# Designing a nanobody against a Bacillota transcriptional regulator

The target is the C-terminal part of a transcriptional regulatory protein from Bacillota: MTFKEYDLLLFFVHNKEQALSRKIILDGVWGYDYYGDLRTVDTHVKRLRQKLSKMGEQIKTVRGLGYRFEVKK

The starting nanobody, numbered sequentially along its chain: QVQLVESGGGLVQPGGSLRLSCAASGSFIFVFIAGWYRQAPGEQRESVASMRFGRPIEYADSVKGRFTISRDNAKNTVALQMNSLKPEDTAVYYCHAVGLTEGWIGEYWGQGTQVTVSS

Backbone model:
């Protein structure tokens, strides 16, 4: 995992069970002063899901908004 | 299969101290969040102290300066030192963790330990 992918996972876990917009994720992981495309989030989530194998299923797509990390109970 | 077990609760006089401890019966591969919540009768469960990996320790405003959360890496336990206890600290205290086990990240709660601050 790259450093950014690790930061993304940590952000998801810290905000578990919350539907997070791509903008919120971008700001939280890349910082408010990062002017990149919101699609950067989608690219990193794809890479993270692939590297996490089964755990990648815990990152749920929220259509039209972004993503939600669901913890097992 | 991980279970969290609290200990150290009890009855104490105002101004007194207690130390709560939380142990896991099982293994976490990694712990992302460890902390303590409390719930008084008729109230919602509230966060008291939280250790989030990669973030500063957080405390509820009502306990800052009086409570200290710590981790004993040798014993793989999390503790809450509670000083200068007040009647309003009376509650059931719950250990909380978010961690990696068998390929999944899960959320776990202890059964709770009663803390009563009374004359």
């Amino acid at each position: 995992m790259t450093f950014k992918e690790y930061d993304l996972l940590l952000f998801f876990v810290h905000n578990k069970e919350q539907a997070l917009s791509r903008k919120i994720i971008l700001d939280g992981v890349w910082g408010y002063d990062y002017y990149g495309d919101l699609r950067t989030v989608d690219t990193h989530v794809k890479r993270l899901r692939q590297k996490l194998s089964k755990m990648g299923e815990q990152i749920k797509t929220v259509r039209g908004l972004g993503y939600r990390f669901e913890v097992k109970k | 299969q991980v279970q969290l077990v609290e200990s150290g609760g009890g009855l104490v006089q105002p101004g007194g101290s207690l130390r709560l401890s939380c142990a896991a019966s099982g293994s976490f591969i990694f712990v992302f969040i460890a902390g303590w919540y409390r719930q008084a009768p008729g109230e919602q469960r509230e966060s008291v102290a939280s250790m989030r990996f990669g973030r500063p320790i957080e405390y509820a405003d009502s306990v800052k300066g009086r409570f200290t959360i710590s981790r004993d890496n040798a014993k793989n336990t999390v503790a809450l030192q509670m000083n200068s206890l007040k009647p309003e600290d009376t509650a059931v205290y719950y250990c909380h963790a978010v961690g990696l086990t068998e390929g999944w990240i899960g959320e776990y709660w202890g059964q709770g330990t009663q803390v009563t601050v009374s004359s």

All structures and binding effects described here are computed predictions, not measurements.

## Contacts from CDR3 and CDR1

Could histidine in place of the binder's Glu107 weaken the interaction? Yes, it likely weakens it greatly. This CDR3 glutamate forms salt bridges with the target's Lys16 and Lys73, rests against Val71 and pairs its backbone with Lys72. The mutant has no reliable pose, plausibly because histidine lacks the negative charge that suits those lysines.

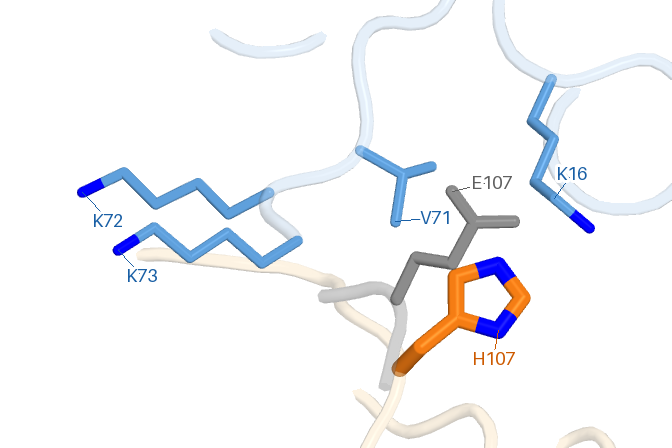
Histidine in place of Glu107 near the target's Lys16 and Lys73, with old side chains gray, new ones orange and target residues blue. Each close-up shows one of several predicted models, with close polar atoms joined by dashes; the text follows the consensus of the predictions, so the two can differ.

What does leucine in place of the binder's Phe32 do to affinity? It is predicted to lower it sharply. This CDR1 ring lies against the target's Leu10 and Val13, and the mutant cannot be placed confidently. Leucine is also hydrophobic, so size and shape probably matter here.

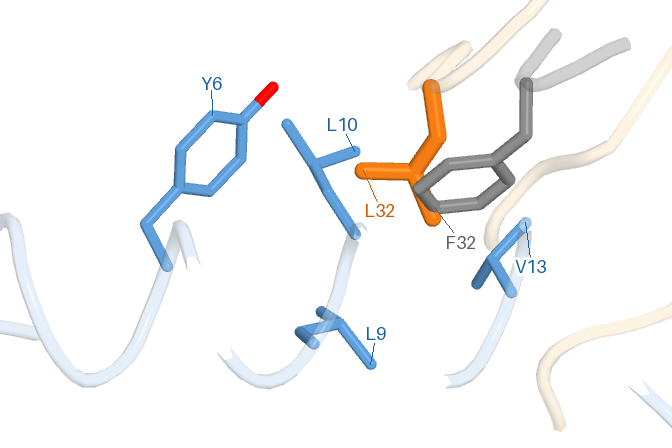
Leucine in place of Phe32, with the target's Leu10 and Val13.

## CDR2 and the target's first helix

Do methionine in place of Phe53, arginine in place of Gly54 and tyrosine in place of Arg55 leave the binder's affinity intact? Predicted affinity actually increases. Met53 gives up the target's Tyr6 but keeps Leu10 and a backbone hydrogen bond to His14, while Tyr55 inherits the old arginine's His14 contact. Where glycine had no lasting contact, Arg54 lies along the target's Tyr6 and Leu10 and forms a salt bridge with Asp7. The replacements share the credit, and this mutant becomes the parent sequence, the design on which later mutants are built.

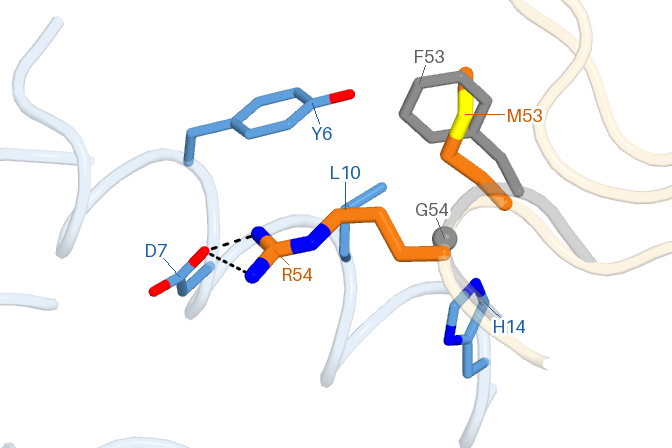
Methionine in place of Phe53 and arginine in place of Gly54, with the target's Tyr6, Asp7, Leu10 and His14.

Could threonine in place of Met53, proline in place of His96 and glutamine in place of Tyr108 weaken binding? Unlikely; it should stay similar. Thr53 keeps the target's Leu10 but loses the hydrogen bond to His14. In CDR3, position 96 loses a faint touch on the target's Lys16, and Gln108 now grazes Lys72 and Lys73. These changes may be minor or may cancel, and none is kept.

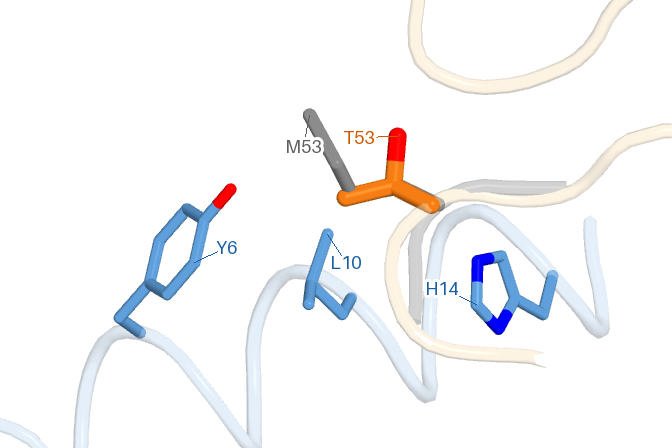
Threonine in place of Met53, with the target's Tyr6, Leu10 and His14.

## Across the binding loops

What do tyrosine in place of Phe32, tryptophan in place of Glu102 and leucine in place of Glu107 do to affinity? They are expected to lower it greatly. No dependable pose emerges. Glu102 had no stable contact, but Tyr32 brings a hydroxyl to the target's hydrophobic Leu10 and Val13, and Leu107 cannot form a salt bridge with Lys16. Either could contribute.

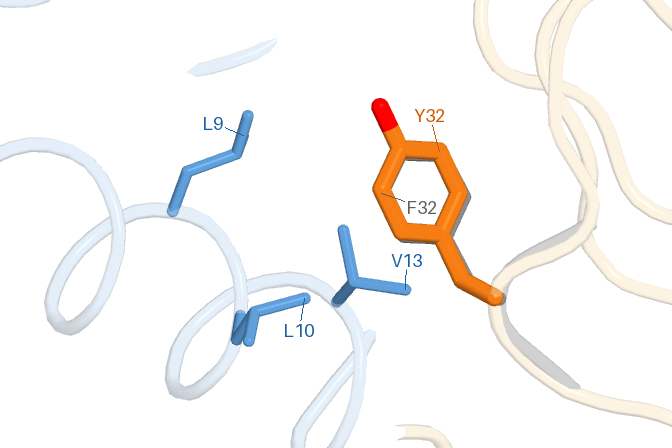
Tyrosine in place of Phe32, with the target's Leu9, Leu10 and Val13.

Does tryptophan in place of the binder's His96 leave affinity intact? No, predicted affinity drops steeply. Histidine only brushed the target's Lys16, whereas tryptophan meets Leu10 in a shifted pose. The binder's Phe32 trades the target's Leu10 and Val13 for Met1 and Leu52, and its Ile33 trades His14 for Tyr6. Since a proline mutant held steady, bulk is the likely trouble.

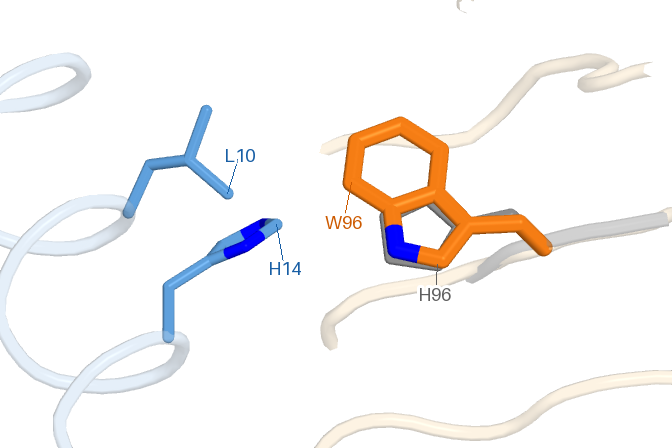
Tryptophan in place of His96, with the target's Leu10 and His14 and the old binder overlaid on the new pose.

Could leucine in place of Phe30, tyrosine in place of Met53 and asparagine in place of Glu107 weaken the interaction? Yes, it likely weakens considerably. Position 30 still just skims the target's Tyr6, and Tyr53 adds packing there. But neutral Asn107 retains only the target's Val71, losing the Lys16 salt bridge and the backbone bond to Lys72. The binder's Ile105 also loses its Lys72 bond, and its Ile33 leaves His14. A loosened CDR3 may explain the decline.

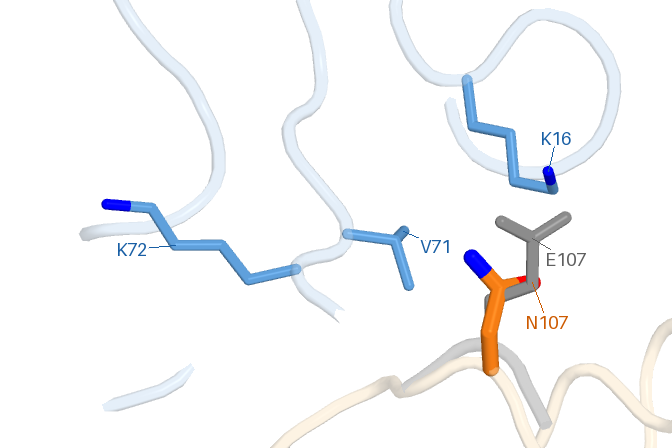
Asparagine in place of Glu107, with the target's Lys16, Val71 and Lys72.

What do histidine in place of Leu100, arginine in place of Gly103 and arginine in place of Gly106 do to affinity? They lower it in the prediction. His100 still touches the target's Met55. Both glycines made only faint contact; now Arg106 lies against the target's Lys72 and hydrogen-bonds to Lys73's backbone, while Arg103 presses against Lys54. Repulsion from that lysine may outweigh the gains.

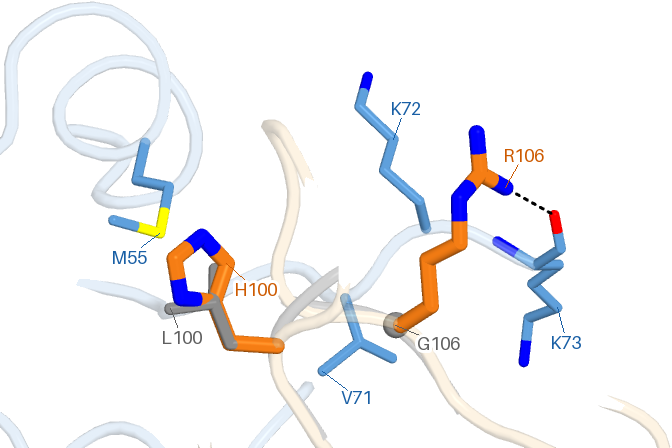
Arginine in place of Gly106 and histidine in place of Leu100, with the target's Met55, Lys72 and Lys73.

Do asparagine in place of Arg52, methionine in place of Glu102 and glycine in place of Ile105 leave affinity intact? No, computed affinity falls sharply, with no trustworthy pose. Arg52 rested on the target's His14, and Ile105 packed against Met55 and Phe69 while its backbone bonded to Gln58 and Lys72. Glycine removes that hydrophobic anchor and adds flexibility, a plausible cause, though not one tested alone.

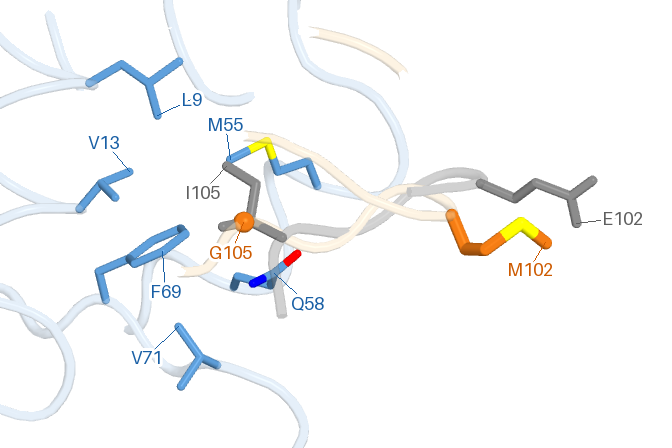
Glycine in place of Ile105 and methionine in place of Glu102, with the target's Met55, Gln58 and Phe69.

Could leucine in place of Ile33, phenylalanine in place of Tyr55 and glutamine in place of Glu107 weaken binding? Yes, probably by a wide margin. Positions 33 and 55 both lose the target's His14, and Leu33 only grazes Val13. Gln107 keeps the target's Val71 and the Lys72 backbone bond, but a hydrogen bond replaces the Lys16 salt bridge. Both patches may suffer.

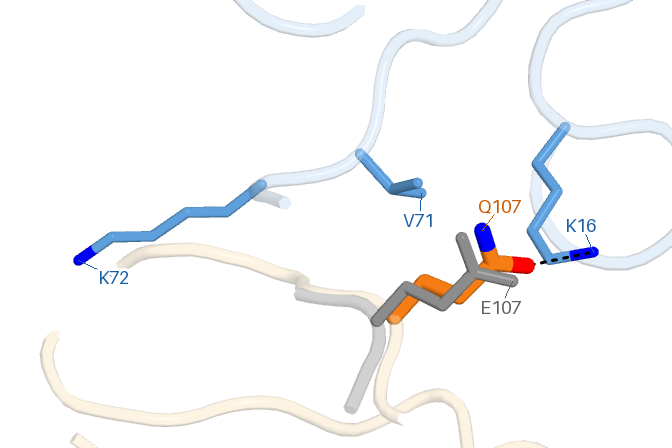
Glutamine in place of Glu107, with the target's Lys16, Val71 and Lys72.

## CDR3 beside the target's Lys16 and Met55

What do leucine in place of Val98, threonine in place of Ile105 and phenylalanine in place of Tyr108 do to affinity? They should lower it substantially. Leu98 extends beyond the target's Lys16 to Val13 and Val71, while position 108 remains disengaged. Thr105 keeps its backbone bonds and the target's Phe69 but loses Met55, as does the binder's Leu100. Although the binder's Phe32 and Gly103 pick up Met55, they apparently cannot compensate.

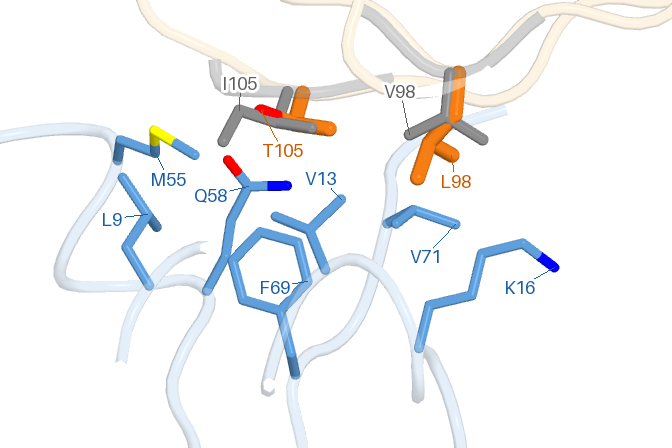
Threonine in place of Ile105 and leucine in place of Val98, with the target's Val13, Lys16, Met55, Phe69 and Val71.

Does phenylalanine in place of the binder's Val98 leave affinity intact? No, predicted affinity plunges. Valine sits against the target's Lys16, and the mutant finds no convincing pose. Together with the leucine mutant, this suggests little room for a larger side chain.

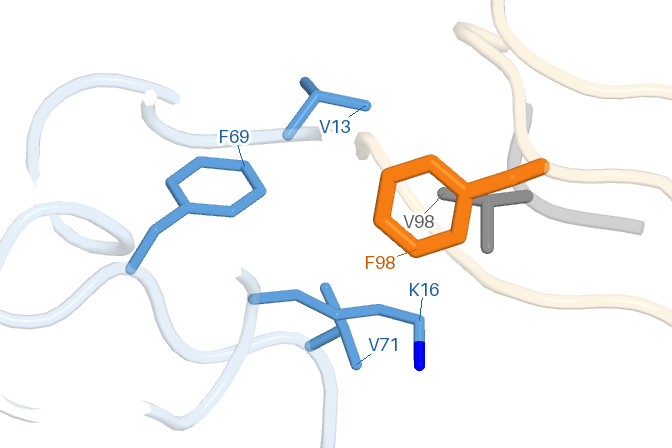
Phenylalanine in place of Val98, with the target's Val13, Lys16, Phe69 and Val71.

Could isoleucine in place of the binder's Leu100 weaken the interaction? Unlikely; it should strengthen it. Both residues pack against the target's Met55, so the contacts do not explain the gain, though branching nearer the backbone might steady the loop. Ile100 joins the parent sequence.

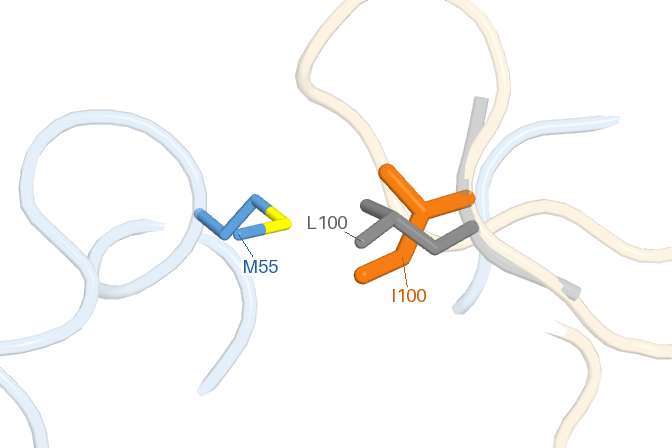
Isoleucine in place of Leu100, with the target's Met55.

## Around the target's Leu10 and Lys72

What do tryptophan in place of Phe30, glutamate in place of Phe32 and valine in place of Gly106 do to affinity? They are predicted to lower it greatly. Trp30 still scarcely reaches the target's Tyr6, and Val106 gains packing on Lys72. Glu32 keeps the target's Leu10 and Val13 but loses Leu9, which phenylalanine also touches in this parent sequence. A charge against that hydrophobic patch is probably costly.

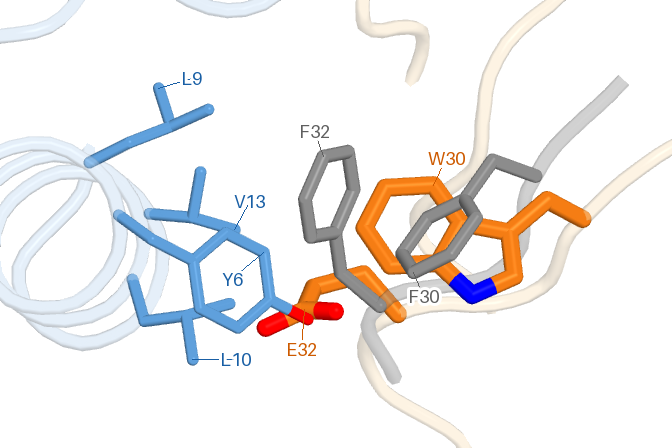
Glutamate in place of Phe32 and tryptophan in place of Phe30, with the target's Tyr6, Leu9, Leu10 and Val13.

Do glutamine in place of Arg54, leucine in place of Ile105 and glutamate in place of Gly106 leave affinity intact? No, modelled affinity drops heavily. Leu105 adds the target's Val13 and Val71 to its contacts, and Glu106 leans on Lys72, though the binder's Glu107 loses Val71. Gln54 keeps only the target's Leu10, so losing Tyr6 and the Asp7 salt bridge may be to blame.

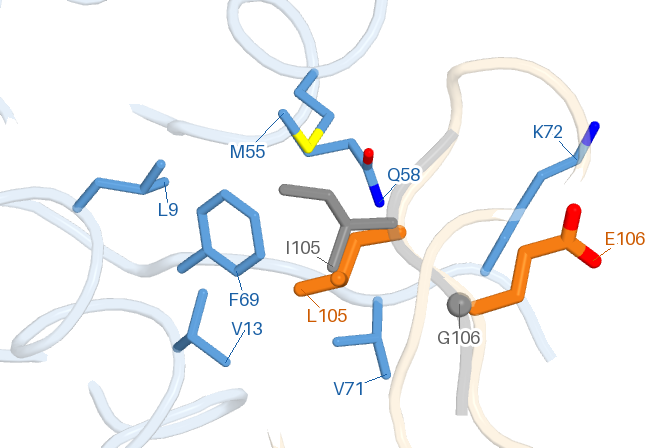
Leucine in place of Ile105 and glutamate in place of Gly106, with the target's Val13, Met55, Val71 and Lys72.

Could histidine in place of the binder's Arg54 weaken binding? Yes, it likely does. Shorter and mostly uncharged, histidine holds none of arginine's contacts with the target's Tyr6, Asp7 and Leu10. The pose shifts, pulling the binder's Phe32 off the target's Leu10 and Val13, and its Arg52 off His14. Arginine seems to help position the whole binder.

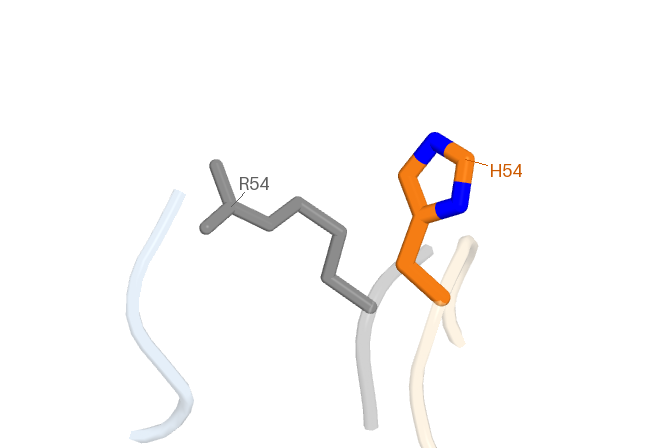
Histidine in place of Arg54, with the old binder overlaid on the new pose.

What does tyrosine in place of the binder's Gly106 do to affinity? It is predicted to raise it. Glycine hardly touched the target's Val71 and Lys72, whereas the ring packs against Lys72 and Lys73, whose long carbon chains may suit an aromatic face. The binder's Trp104 also gains the target's Glu57, but it did so in two weaker mutants too. Tyr106 enters the parent sequence.

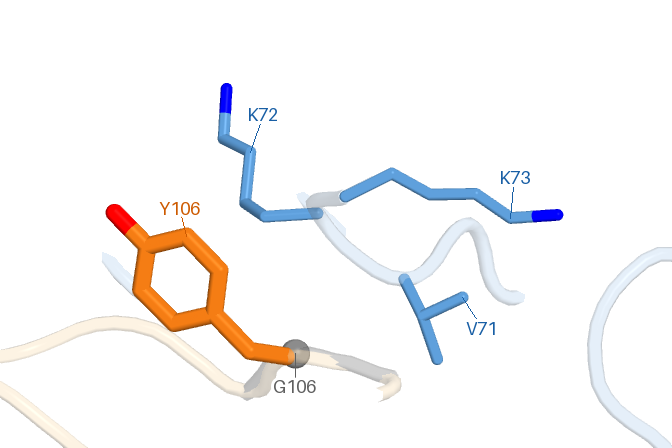
Tyrosine in place of Gly106, with the target's Val71, Lys72 and Lys73.

Do tryptophan in place of Phe32, phenylalanine in place of Arg54 and lysine in place of Glu107 leave affinity intact? No, predicted affinity falls steeply, and no credible pose remains. Trp32 may crowd the target's Leu9, Leu10 and Val13, Phe54 cannot form the Asp7 salt bridge, and Lys107 brings positive charge toward Lys16 and Lys73. Their effects cannot be separated.

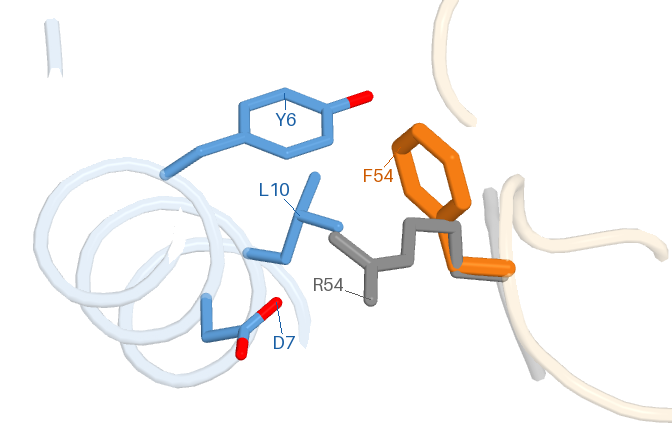
Phenylalanine in place of Arg54, overlaid on the earlier pose, with the target's Tyr6, Asp7 and Leu10.

## The whole interface

The best design carries Met53, Arg54, Tyr55, Ile100 and Tyr106, has a confidently modelled interface, and is predicted to bind far better than the start: QVQLVESGGGLVQPGGSLRLSCAASGSFIFVFIAGWYRQAPGEQRESVASMRMRYPIEYADSVKGRFTISRDNAKNTVALQMNSLKPEDTAVYYCHAVGITEGWIYEYWGQGTQVTVSS

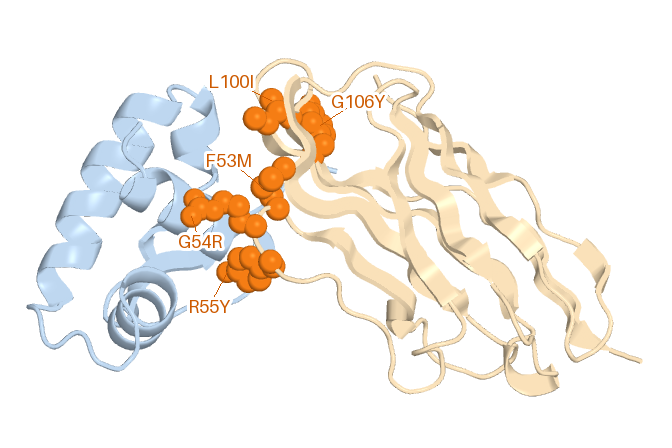
The final complex, with the target pale blue, the binder pale orange and side chains differing from the start as orange spheres.

Along the target's first helix, the predictions favor phenylalanine at binder position 32 against Leu9, Leu10 and Val13, and arginine at 54 for its reach and its charge opposite Asp7. The binder's Arg52 and Tyr55 flank the target's His14, while position 53 appears more tolerant.

In CDR3, they favor a compact valine at 98, isoleucines at 100 and 105 against the target's Met55, tyrosine at 106 along Lys72 and Lys73, and glutamate at 107 for Lys16 and Lys73. The binder's Trp104, never varied, packs broadly, and backbone bonds from 105 and 107 hold the target's Lys72.

They disfavor bulk at binder positions 96 and 98, giving up Phe32 or the charges at 54 and 107 and, more tentatively, adding positive charge beside the target's Lys54.